Shaping a Minibinder for a DUF5133 Protein

The target is a DUF5133 domain-containing protein, and the sequence used here may represent just one domain of it. The site of interest is mostly helical, and it mixes nonpolar side chains with charged ones.

The target sequence is: MLGPDPKVVRQLLTRYATLRIAQAERHSPAAARELQDVSDTLCMMMGTPRVHDAIARGDALLARTRPATDRADGGSDLPLAV

The starting design, a helical minibinder of 90 residues, is: SFEAAVAELKEIVEGRMGEPDFGRQVVQQTLAVFEELKQQDRLDMAIVDKIVPVYEAVSNGKSKEEVVSLGLALIRALEQYIAEERAAAN

In silico complex, binder last:
Amino acid sequence: MLGPDPKVVRQLLTRYATLRIAQAERHSPAAARELQDVSDTLCMMMGTPRVHDAIARGDALLARTRPATDRADGGSDLPLAV
Amino acid sequence: SFEAAVAELKEIVEGRMGEPDFGRQVVQQTLAVFEELKQQDRLDMAIVDKIVPVYEAVSNGKSKEEVVSLGLALIRALEQYIAEERAAAN
């Protein structure tokens, strides 16, 4: 199986952050439910029961797979080009 | 630009505590900083963890002094983030 897709991980982390801020601004049961769903998905994808650890693993993944790099080969066919 | 958004947040936190809508200005500019991070694909969850308490403090009616304290912690983290990003871009 391939590892977690960095684009999906970035989308989930961004959604998580957006929902955290939305909850801080205005209490919403729908946002709280969605935050729990996103948290569960992150935990599953990153292989940990703790959301804080899942977030740290997701951040680490994104740091090593940043799409807009200074490198000429930024993120294309990685097994052969590297 | 992200750096301009951070500079404006710093101006608000450090210079506008006496204004009647200080909390709203802080929250609005903190959101602007968050949106810049998102738009530029520079999201860092360590930064988000400092953004949320600023929002919560204003939303819960915490003292202006507490909002300033949390805002300064966020600004320090943002300035360090900028410095690290500039070093990595070289």
């Amino acid at each position: 199986m391939l590892g977690p897709d960095p684009k999906v991980v970035r989308q989930l982390l961004t959604r998580y952050a957006t929902l955290r801020i939305a909850q801080a601004e205005r209490h919403s049961p729908a946002a709280a439910r969605e935050l729990q769903d996103v948290s569960d998905t992150l935990c599953m994808m990153m292989g940990t029961p703790r959301v804080h650890d899942a977030i740290a693993r997701g951040d680490a993944l994104l740091a090593r797979t940043r799409p807009a790099t200074d490198r000429a080969d930024g993120g294309s066919d990685l097994p052969l080009a590297v | 630009s992200f750096e301009a958004a951070v500079a404006e947040l710093k101006e608000i936190v450090e210079g506008r505590m006496g204004e009647p809508d200080f909390g709203r200005q802080v929250v609005q500019q903190t959101l602007a900083v968050f949106e810049e991070l998102k738009q530029q694909d520079r999201l860092d969850m360590a930064i988000v963890d400092k953004i949320v308490p600023v929002y919560e403090a204003v939303s819960n009616g915490k003292s202006k002094e507490e909002v300033v304290s949390l805002g300064l912690a966020l600004i320090r983290a943002l300035e360090q983030y900028i410095a690290e990003e500039r070093a990595a871009a070289n």

Nothing here is measured in a laboratory: structures and outcomes alike are computed predictions. Each variant is made from the best design so far, called the template, and is compared with it. Mutations always refer to the binder, and target residues are identified as such.

The first variant combines E56F in helix 3 with A88L in helix 4. The starting design cannot be placed reliably on the target, so neither original residue has contacts to describe. Here the pair keeps predicted binding about steady. The variant's placement is also uncertain, and the starting design remains the template.

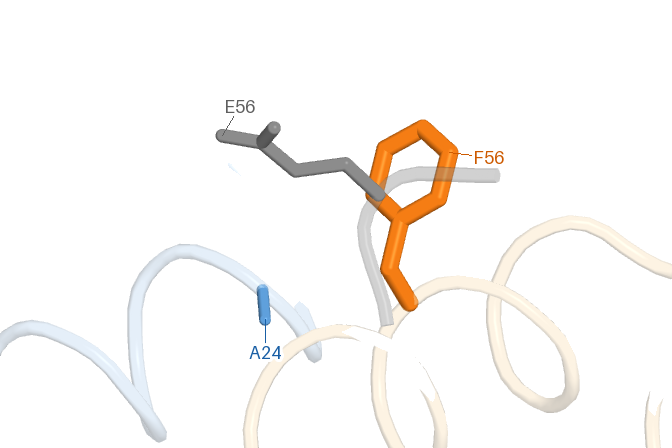
E56F is shown near target A24, with the old side chain in gray, the new one in orange and the target residue in blue. In every panel, a dashed line is a polar contact in that particular model; the discussion ignores those that don't recur across predictions.

The next variant, E56V, replaces the same glutamate, still without defined contacts, with a small branched side chain. The predicted outcome is a loss of affinity. No dependable complex emerges, so contacts cannot explain the result, and the mutation is dropped.

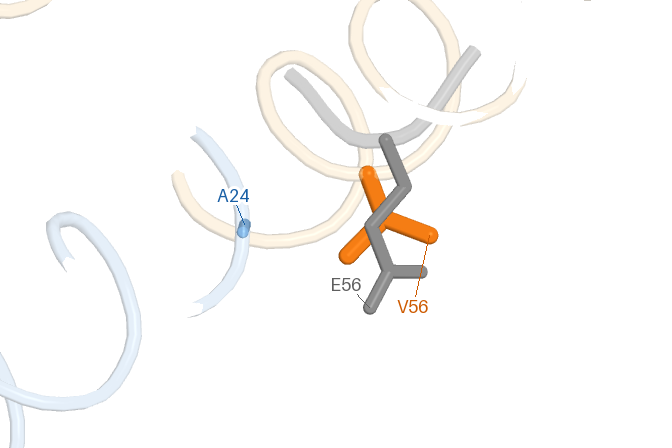
E56V is shown near target A24.

S59R puts a long, positively charged side chain on helix 3, in place of a serine whose partners are likewise undefined. On the computed evidence, it makes little difference to binding. The arginine does take a definite position, lying against target E25 and R26 and hydrogen bonding to the backbone of that glutamate. A plausible contact does not by itself make a better design, and the template stays.

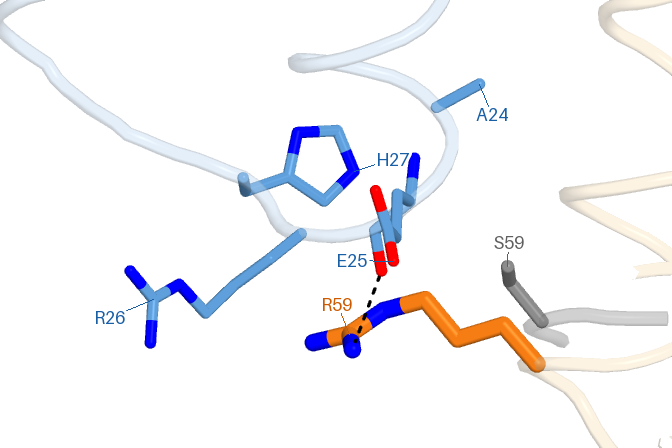
S59R is shown with target A24, E25, R26 and H27.

L31K and K38I add a lysine at one point on helix 2 and remove one at another. Neither old residue can be assigned a contact. Together they are predicted to favor complex formation, and this variant becomes the template. The binder now has a defined position, with I38 resting on target T14, while K31 has no lasting partner. Isoleucine suits the methyl group of a threonine, which may explain the gain, but the two mutations are not tested separately.

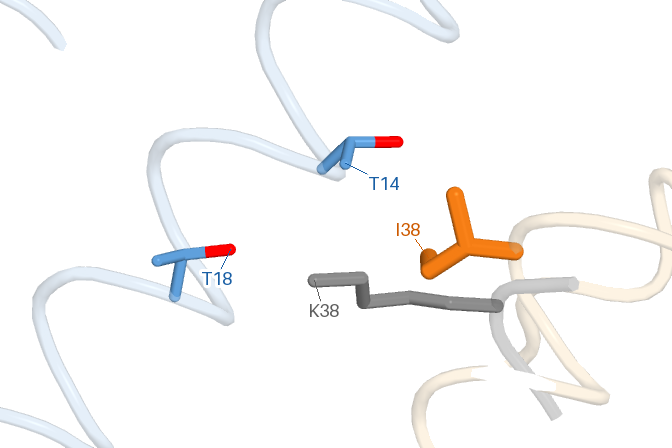
K38I is shown with target T14 and T18.

D41Y changes a loop aspartate that forms a salt bridge with target R10, and V52M changes a helix 3 valine that sits against target R20 and I21. The computed verdict is strongly detrimental, and the binder no longer settles into a reliable position. Losing the charge pair, fitting a longer side chain into the valine's space, or both could be responsible. Neither mutation is kept.

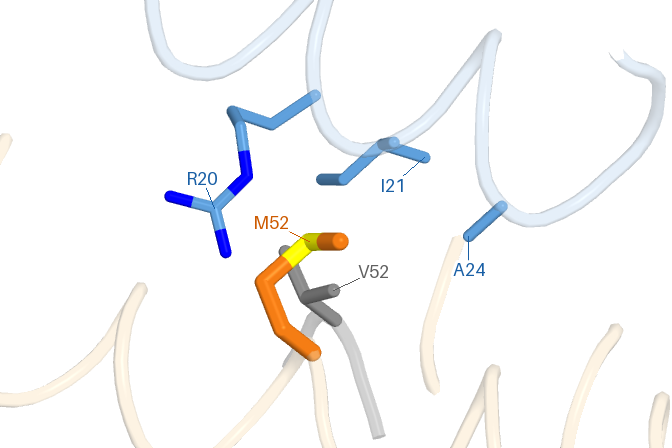
V52M is shown with target R20, I21 and A24.

R42W and A46Y introduce two large aromatic residues. In the template, loop residue R42 only grazes target R66, and A46 in helix 3 just reaches target D59. Here the mutations lower predicted binding and are set aside. W42 finds no stable contact, and Y46 engages target D59 no more than alanine does. The rings seem to add bulk without gaining a surface to cover.

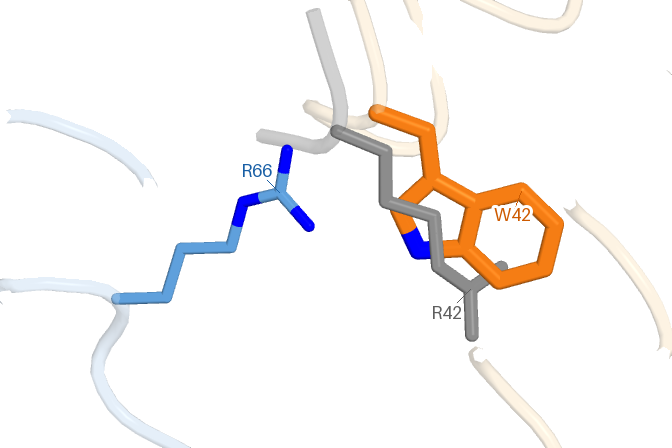
R42W is shown with target R66.

F34A and Y55R remove two aromatic residues. F34 in helix 2 covers target A17, T18 and I21, while Y55 in helix 3 leans on target I21 and E25. For this pair the prediction is a loss of affinity, so the template is retained. The complex becomes too uncertain to read. Both rings meet the same target isoleucine, so a loss of nonpolar packing there is a reasonable inference.

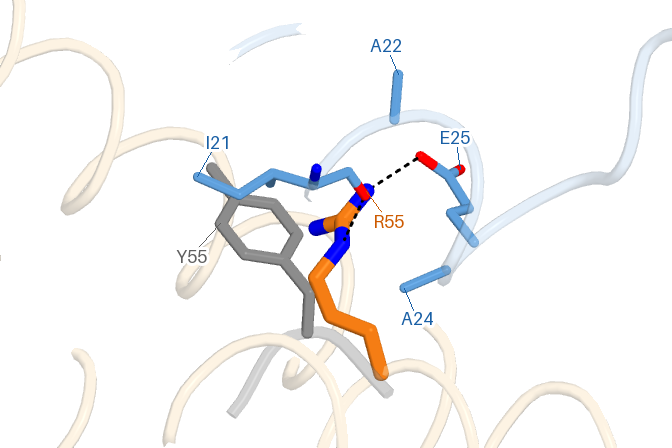
Y55R is shown with target I21, A22, A24 and E25.

Y55I, made alone, exchanges that tyrosine beside target I21 and E25 for a smaller aliphatic residue. As modelled, it is a gain for binding, and it joins the template. The new isoleucine fits against target A24 and E25. Meanwhile binder K31 now lies along target E25 and forms a salt bridge with it. Removing the ring probably makes room for the lysine while preserving a nonpolar contact, showing how a mutation may act through a neighbor.

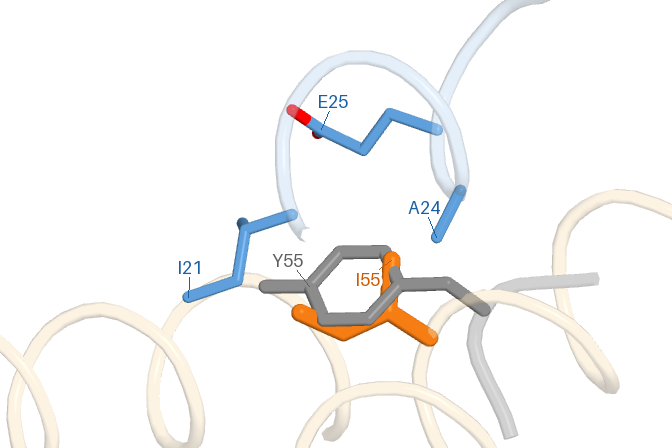
Y55I is shown with target I21, A24 and E25.

Q40H alters a loop glutamine with no persistent target contact, and V52W enlarges the valine that rests on target R20. The combination is expected to disfavor complex formation and is not adopted. H40 remains unengaged. W52 reaches both target R20 and I21, but the salt bridge between binder D49 and target R20 disappears. The bulky indole may disturb a charge pair worth more than the packing it adds.

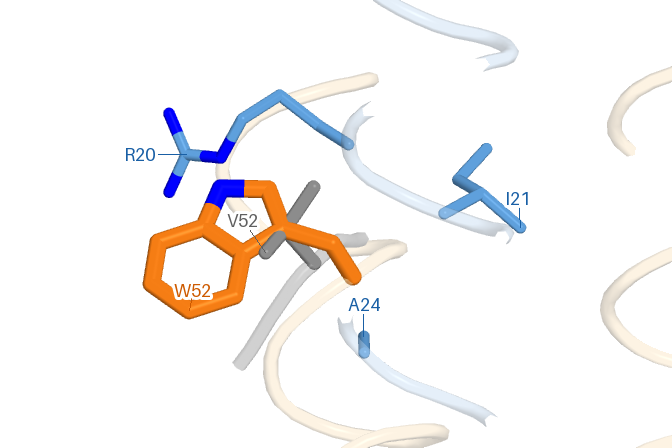
V52W is shown with target R20, I21 and A24.

D41P replaces the aspartate paired with target R10, and I51M replaces a helix 3 isoleucine that contacts target I21. The predicted verdict is strongly beneficial, and both mutations enter the template. The salt bridge is gone, but the backbones of binder I38, Q40 and P41 now all hydrogen bond to target R10. M51 keeps the contact with target I21. Proline restricts backbone motion and may hold the loop with its carbonyl groups facing the arginine, although a better fit by methionine could also contribute.

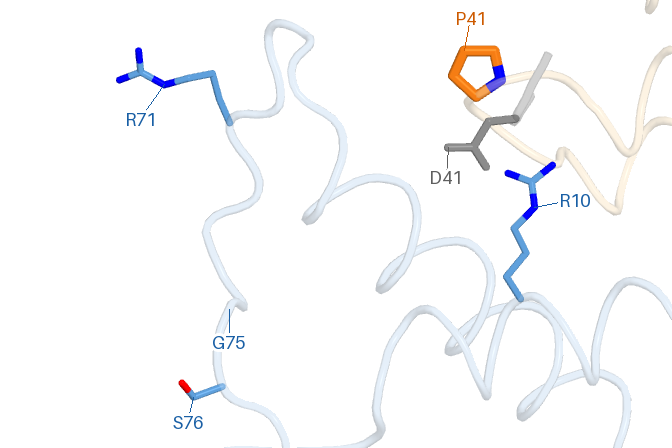
D41P is shown with target R10, R71, G75 and S76.

F34H and V52S make two nonpolar positions polar. The phenylalanine spans target A17, T18 and I21, and the valine meets target R20. Here the mutations sharply lower predicted binding, and both are discarded. H34 retains target A17 and I21 but loses T18, while S52 hydrogen bonds to target R20. The new bond apparently fails to repay the lost packing, perhaps because polar groups must give up water to enter an interface.

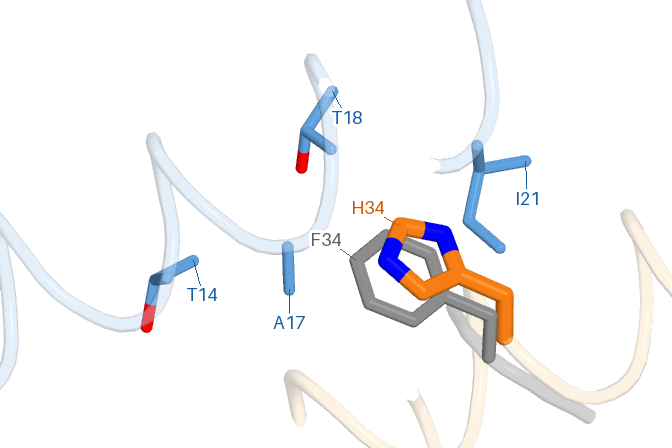
F34H is shown with target T14, A17, T18 and I21.

F34A is next paired with L43I, removing the ring from target A17, T18 and I21 and reshaping a loop leucine that touches target L13. The predicted outcome is a large loss of affinity, and the template stands. A34 scarcely reaches target I21, whereas I43 still meets target L13. Binder V52 gains contact with target A24, but M45 loses its packing against target L13 and D59, and binder D44 moves away from that aspartate. A gap left by the ring is a likely cause, though the altered branching at position 43 may also unsettle the loop.

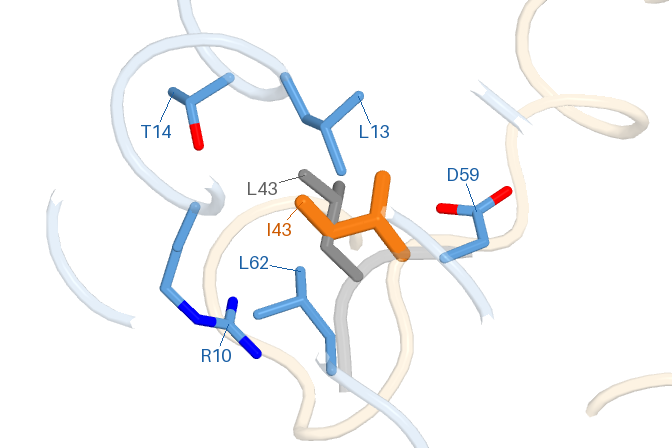
L43I is shown with target R10, L13, T14, D59 and L62.

F34M offers the same patch of target A17, T18 and I21 a flexible nonpolar chain. It comes with S59H, which replaces a serine that hydrogen bonds to the backbone of target A24 and E25. By prediction, this is a major loss for binding, and neither is kept. M34 touches target A17 and I21 but not T18, and H59 lies against target E25 without the serine's bonds. Either change could matter, and being nonpolar may not be enough at position 34.

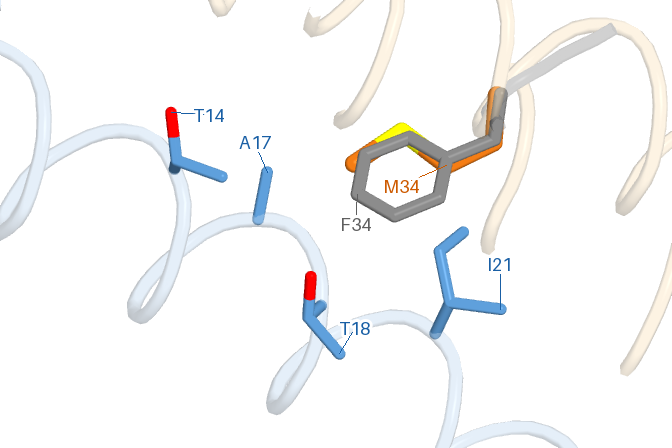
F34M is shown with target T14, A17, T18 and I21.

Q40H returns alongside I55Q. In this template Q40 bonds to target R10 through its backbone, and binder I55 nestles among target I21, A24 and E25. The pair is predicted to strongly disfavor complex formation and is dropped. H40 preserves the backbone bond. Q55 hydrogen bonds to target E25 but leaves I21, and binder S59 loses its bond to target A24. The contact changes point toward the polar residue at position 55, although the histidine cannot be cleared.

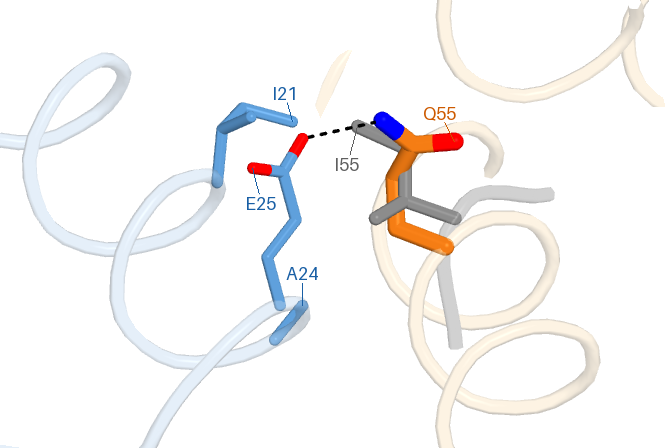
I55Q is shown with target I21, A24 and E25.

L37V and A46S change residues at the fringe of the interface, which merely brush target R10 and D59, respectively. The computed verdict is that they are largely inconsequential, so the template is unchanged. Neither new residue holds a contact. Binder M45 loses its backbone hydrogen bond to target D59, but binder D44 also ceases to sit near that like charge. The two effects may roughly cancel.

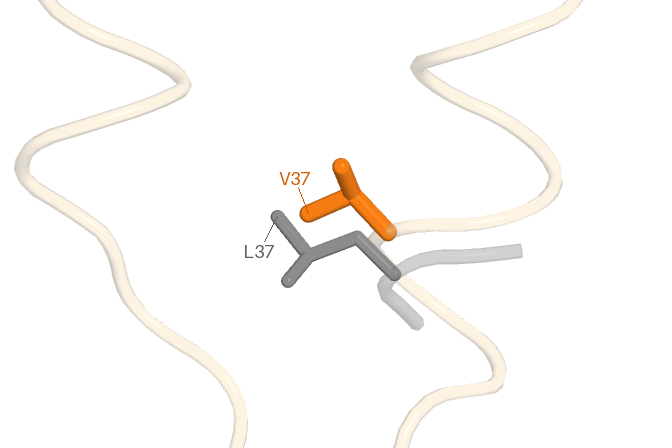
L37V is shown, with no target residue near enough to draw.

D44Y removes the loop aspartate beside the similarly charged target D59, and D49E lengthens the acid paired with target R20. Here the two lower predicted binding and are not carried forward. Y44 makes only glancing contact with target D59, and E49 keeps the salt bridge. The contacts do not explain the loss, since relieving a repulsion would ordinarily be expected to help.

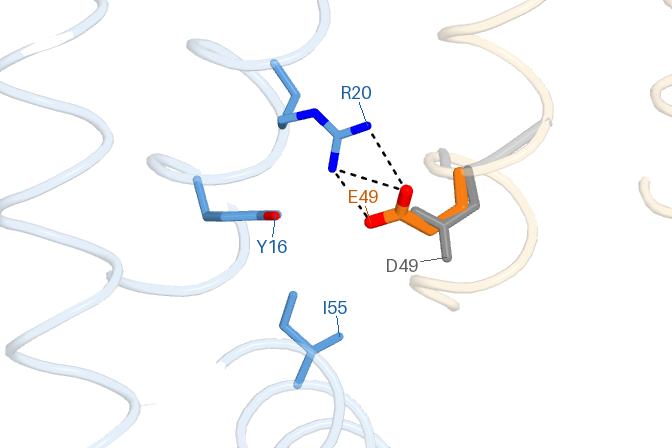
D49E is shown with target Y16, R20 and I55.

G18K and R42P both fall in loops. G18 has no regular contact with the target, and R42 lies near another positive charge, target R66. The prediction for this variant is a loss of affinity, leaving the template in place. K18 finds no partner, and P42 only skims target R10 and R66. Removing a glycine and adding a proline both limit the shapes a loop can take, which may outweigh any relief of repulsion.

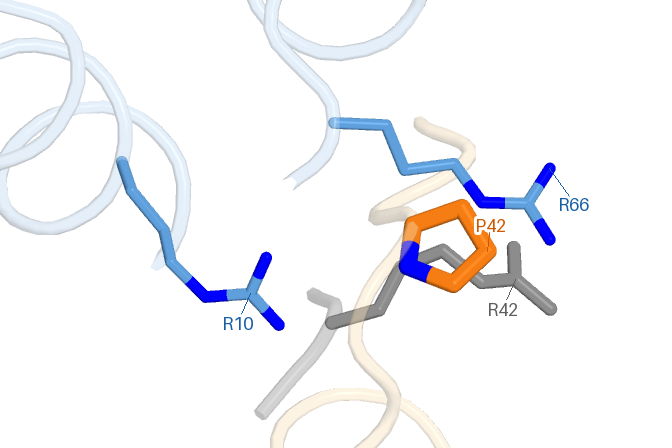
R42P is shown with target R10 and R66.

L37G removes the side chain that lightly touches target R10, and I55V trims the one that meets target I21, A24 and E25. They are expected to leave complex formation about unaffected, and the template stays. G37 has no consistent contact, and V55 keeps target A24 and E25 while losing I21. Once more, target D59 loses both its nearness to binder D44 and its bond to the M45 backbone. Valine and glutamine at position 55 both give up target I21, so the contrast between their variants suggests that nonpolar character matters more than that one contact.

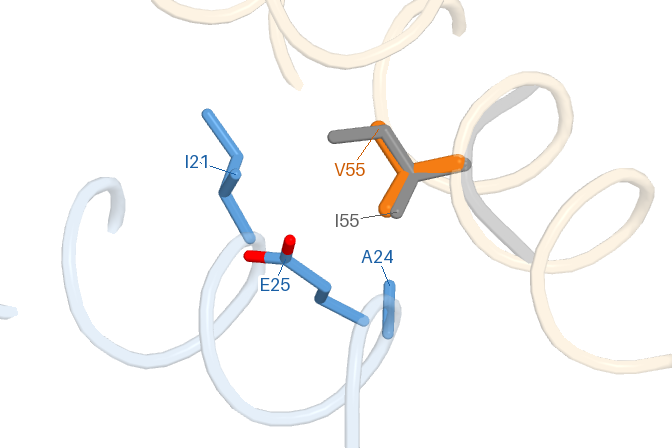
I55V is shown with target I21, A24 and E25.

Q40F and S59Y place rings at two hydrogen bonding positions, where the Q40 backbone meets target R10 and S59 meets the backbone of target A24 and E25. The predicted verdict is strongly detrimental, and neither is adopted. F40 keeps its backbone bond and reaches target L78, while Y59 rests on target E25 without the serine's bonds. The binder shifts, taking V27 off target E25 and costing M45 its packing with target L13 and its bond to target D59. The added bulk plausibly displaces contacts across the site.

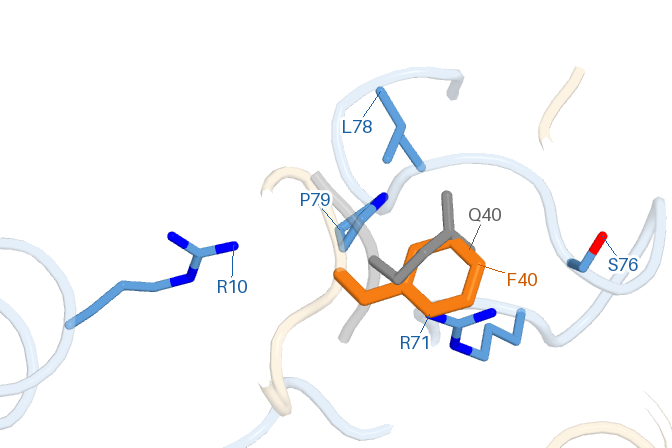
Q40F is shown with target R10, R71, S76, L78 and P79, with the old binder laid onto the new pose.

The best design of the series carries L31K, K38I, D41P, I51M and Y55I. It ranks far above the starting design, and its interface is predicted with confidence.

Its sequence is: SFEAAVAELKEIVEGRMGEPDFGRQVVQQTKAVFEELIQQPRLDMAIVDKMVPVIEAVSNGKSKEEVVSLGLALIRALEQYIAEERAAAN

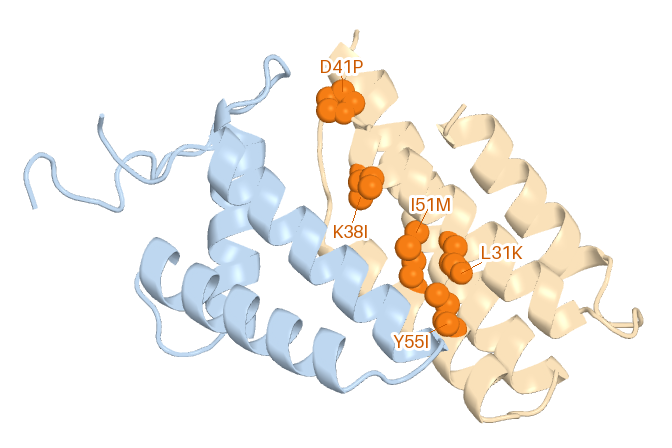
The whole final complex is shown with the target in pale blue, the binder in pale orange and the side chains that differ from the start as orange spheres.

Against this target, the predictions favor a closely fitted nonpolar center. Binder F34 covers target A17, T18 and I21, and every variant that replaces it fares worse, although each carries a second mutation. Around it, I38 meets target T14, L43 meets target L13, V48 meets target A17 and M51 meets target I21. M45, never mutated here, spans target L13, Y16, A17, I55 and D59. Compact aliphatic residues are favored on helix 3, with valine at binder position 52 and isoleucine, or apparently valine, at 55.

Around this center, the predictions favor well-placed polar groups. A loop with proline at 41 presents its backbone to target R10, D49 pairs with target R20, K31 pairs with target E25, and the small S59 bonds to the backbone of target A24 and E25. Binder E85 also pairs with target R66, though its value is untested. Position 37 tolerates smaller residues. The changes to avoid, judging mostly from paired mutations, are shrinking F34, putting polar side chains at 34, 52 or 55, enlarging V52, and adding aromatic bulk at 59 or in and beside the loop between helices 2 and 3.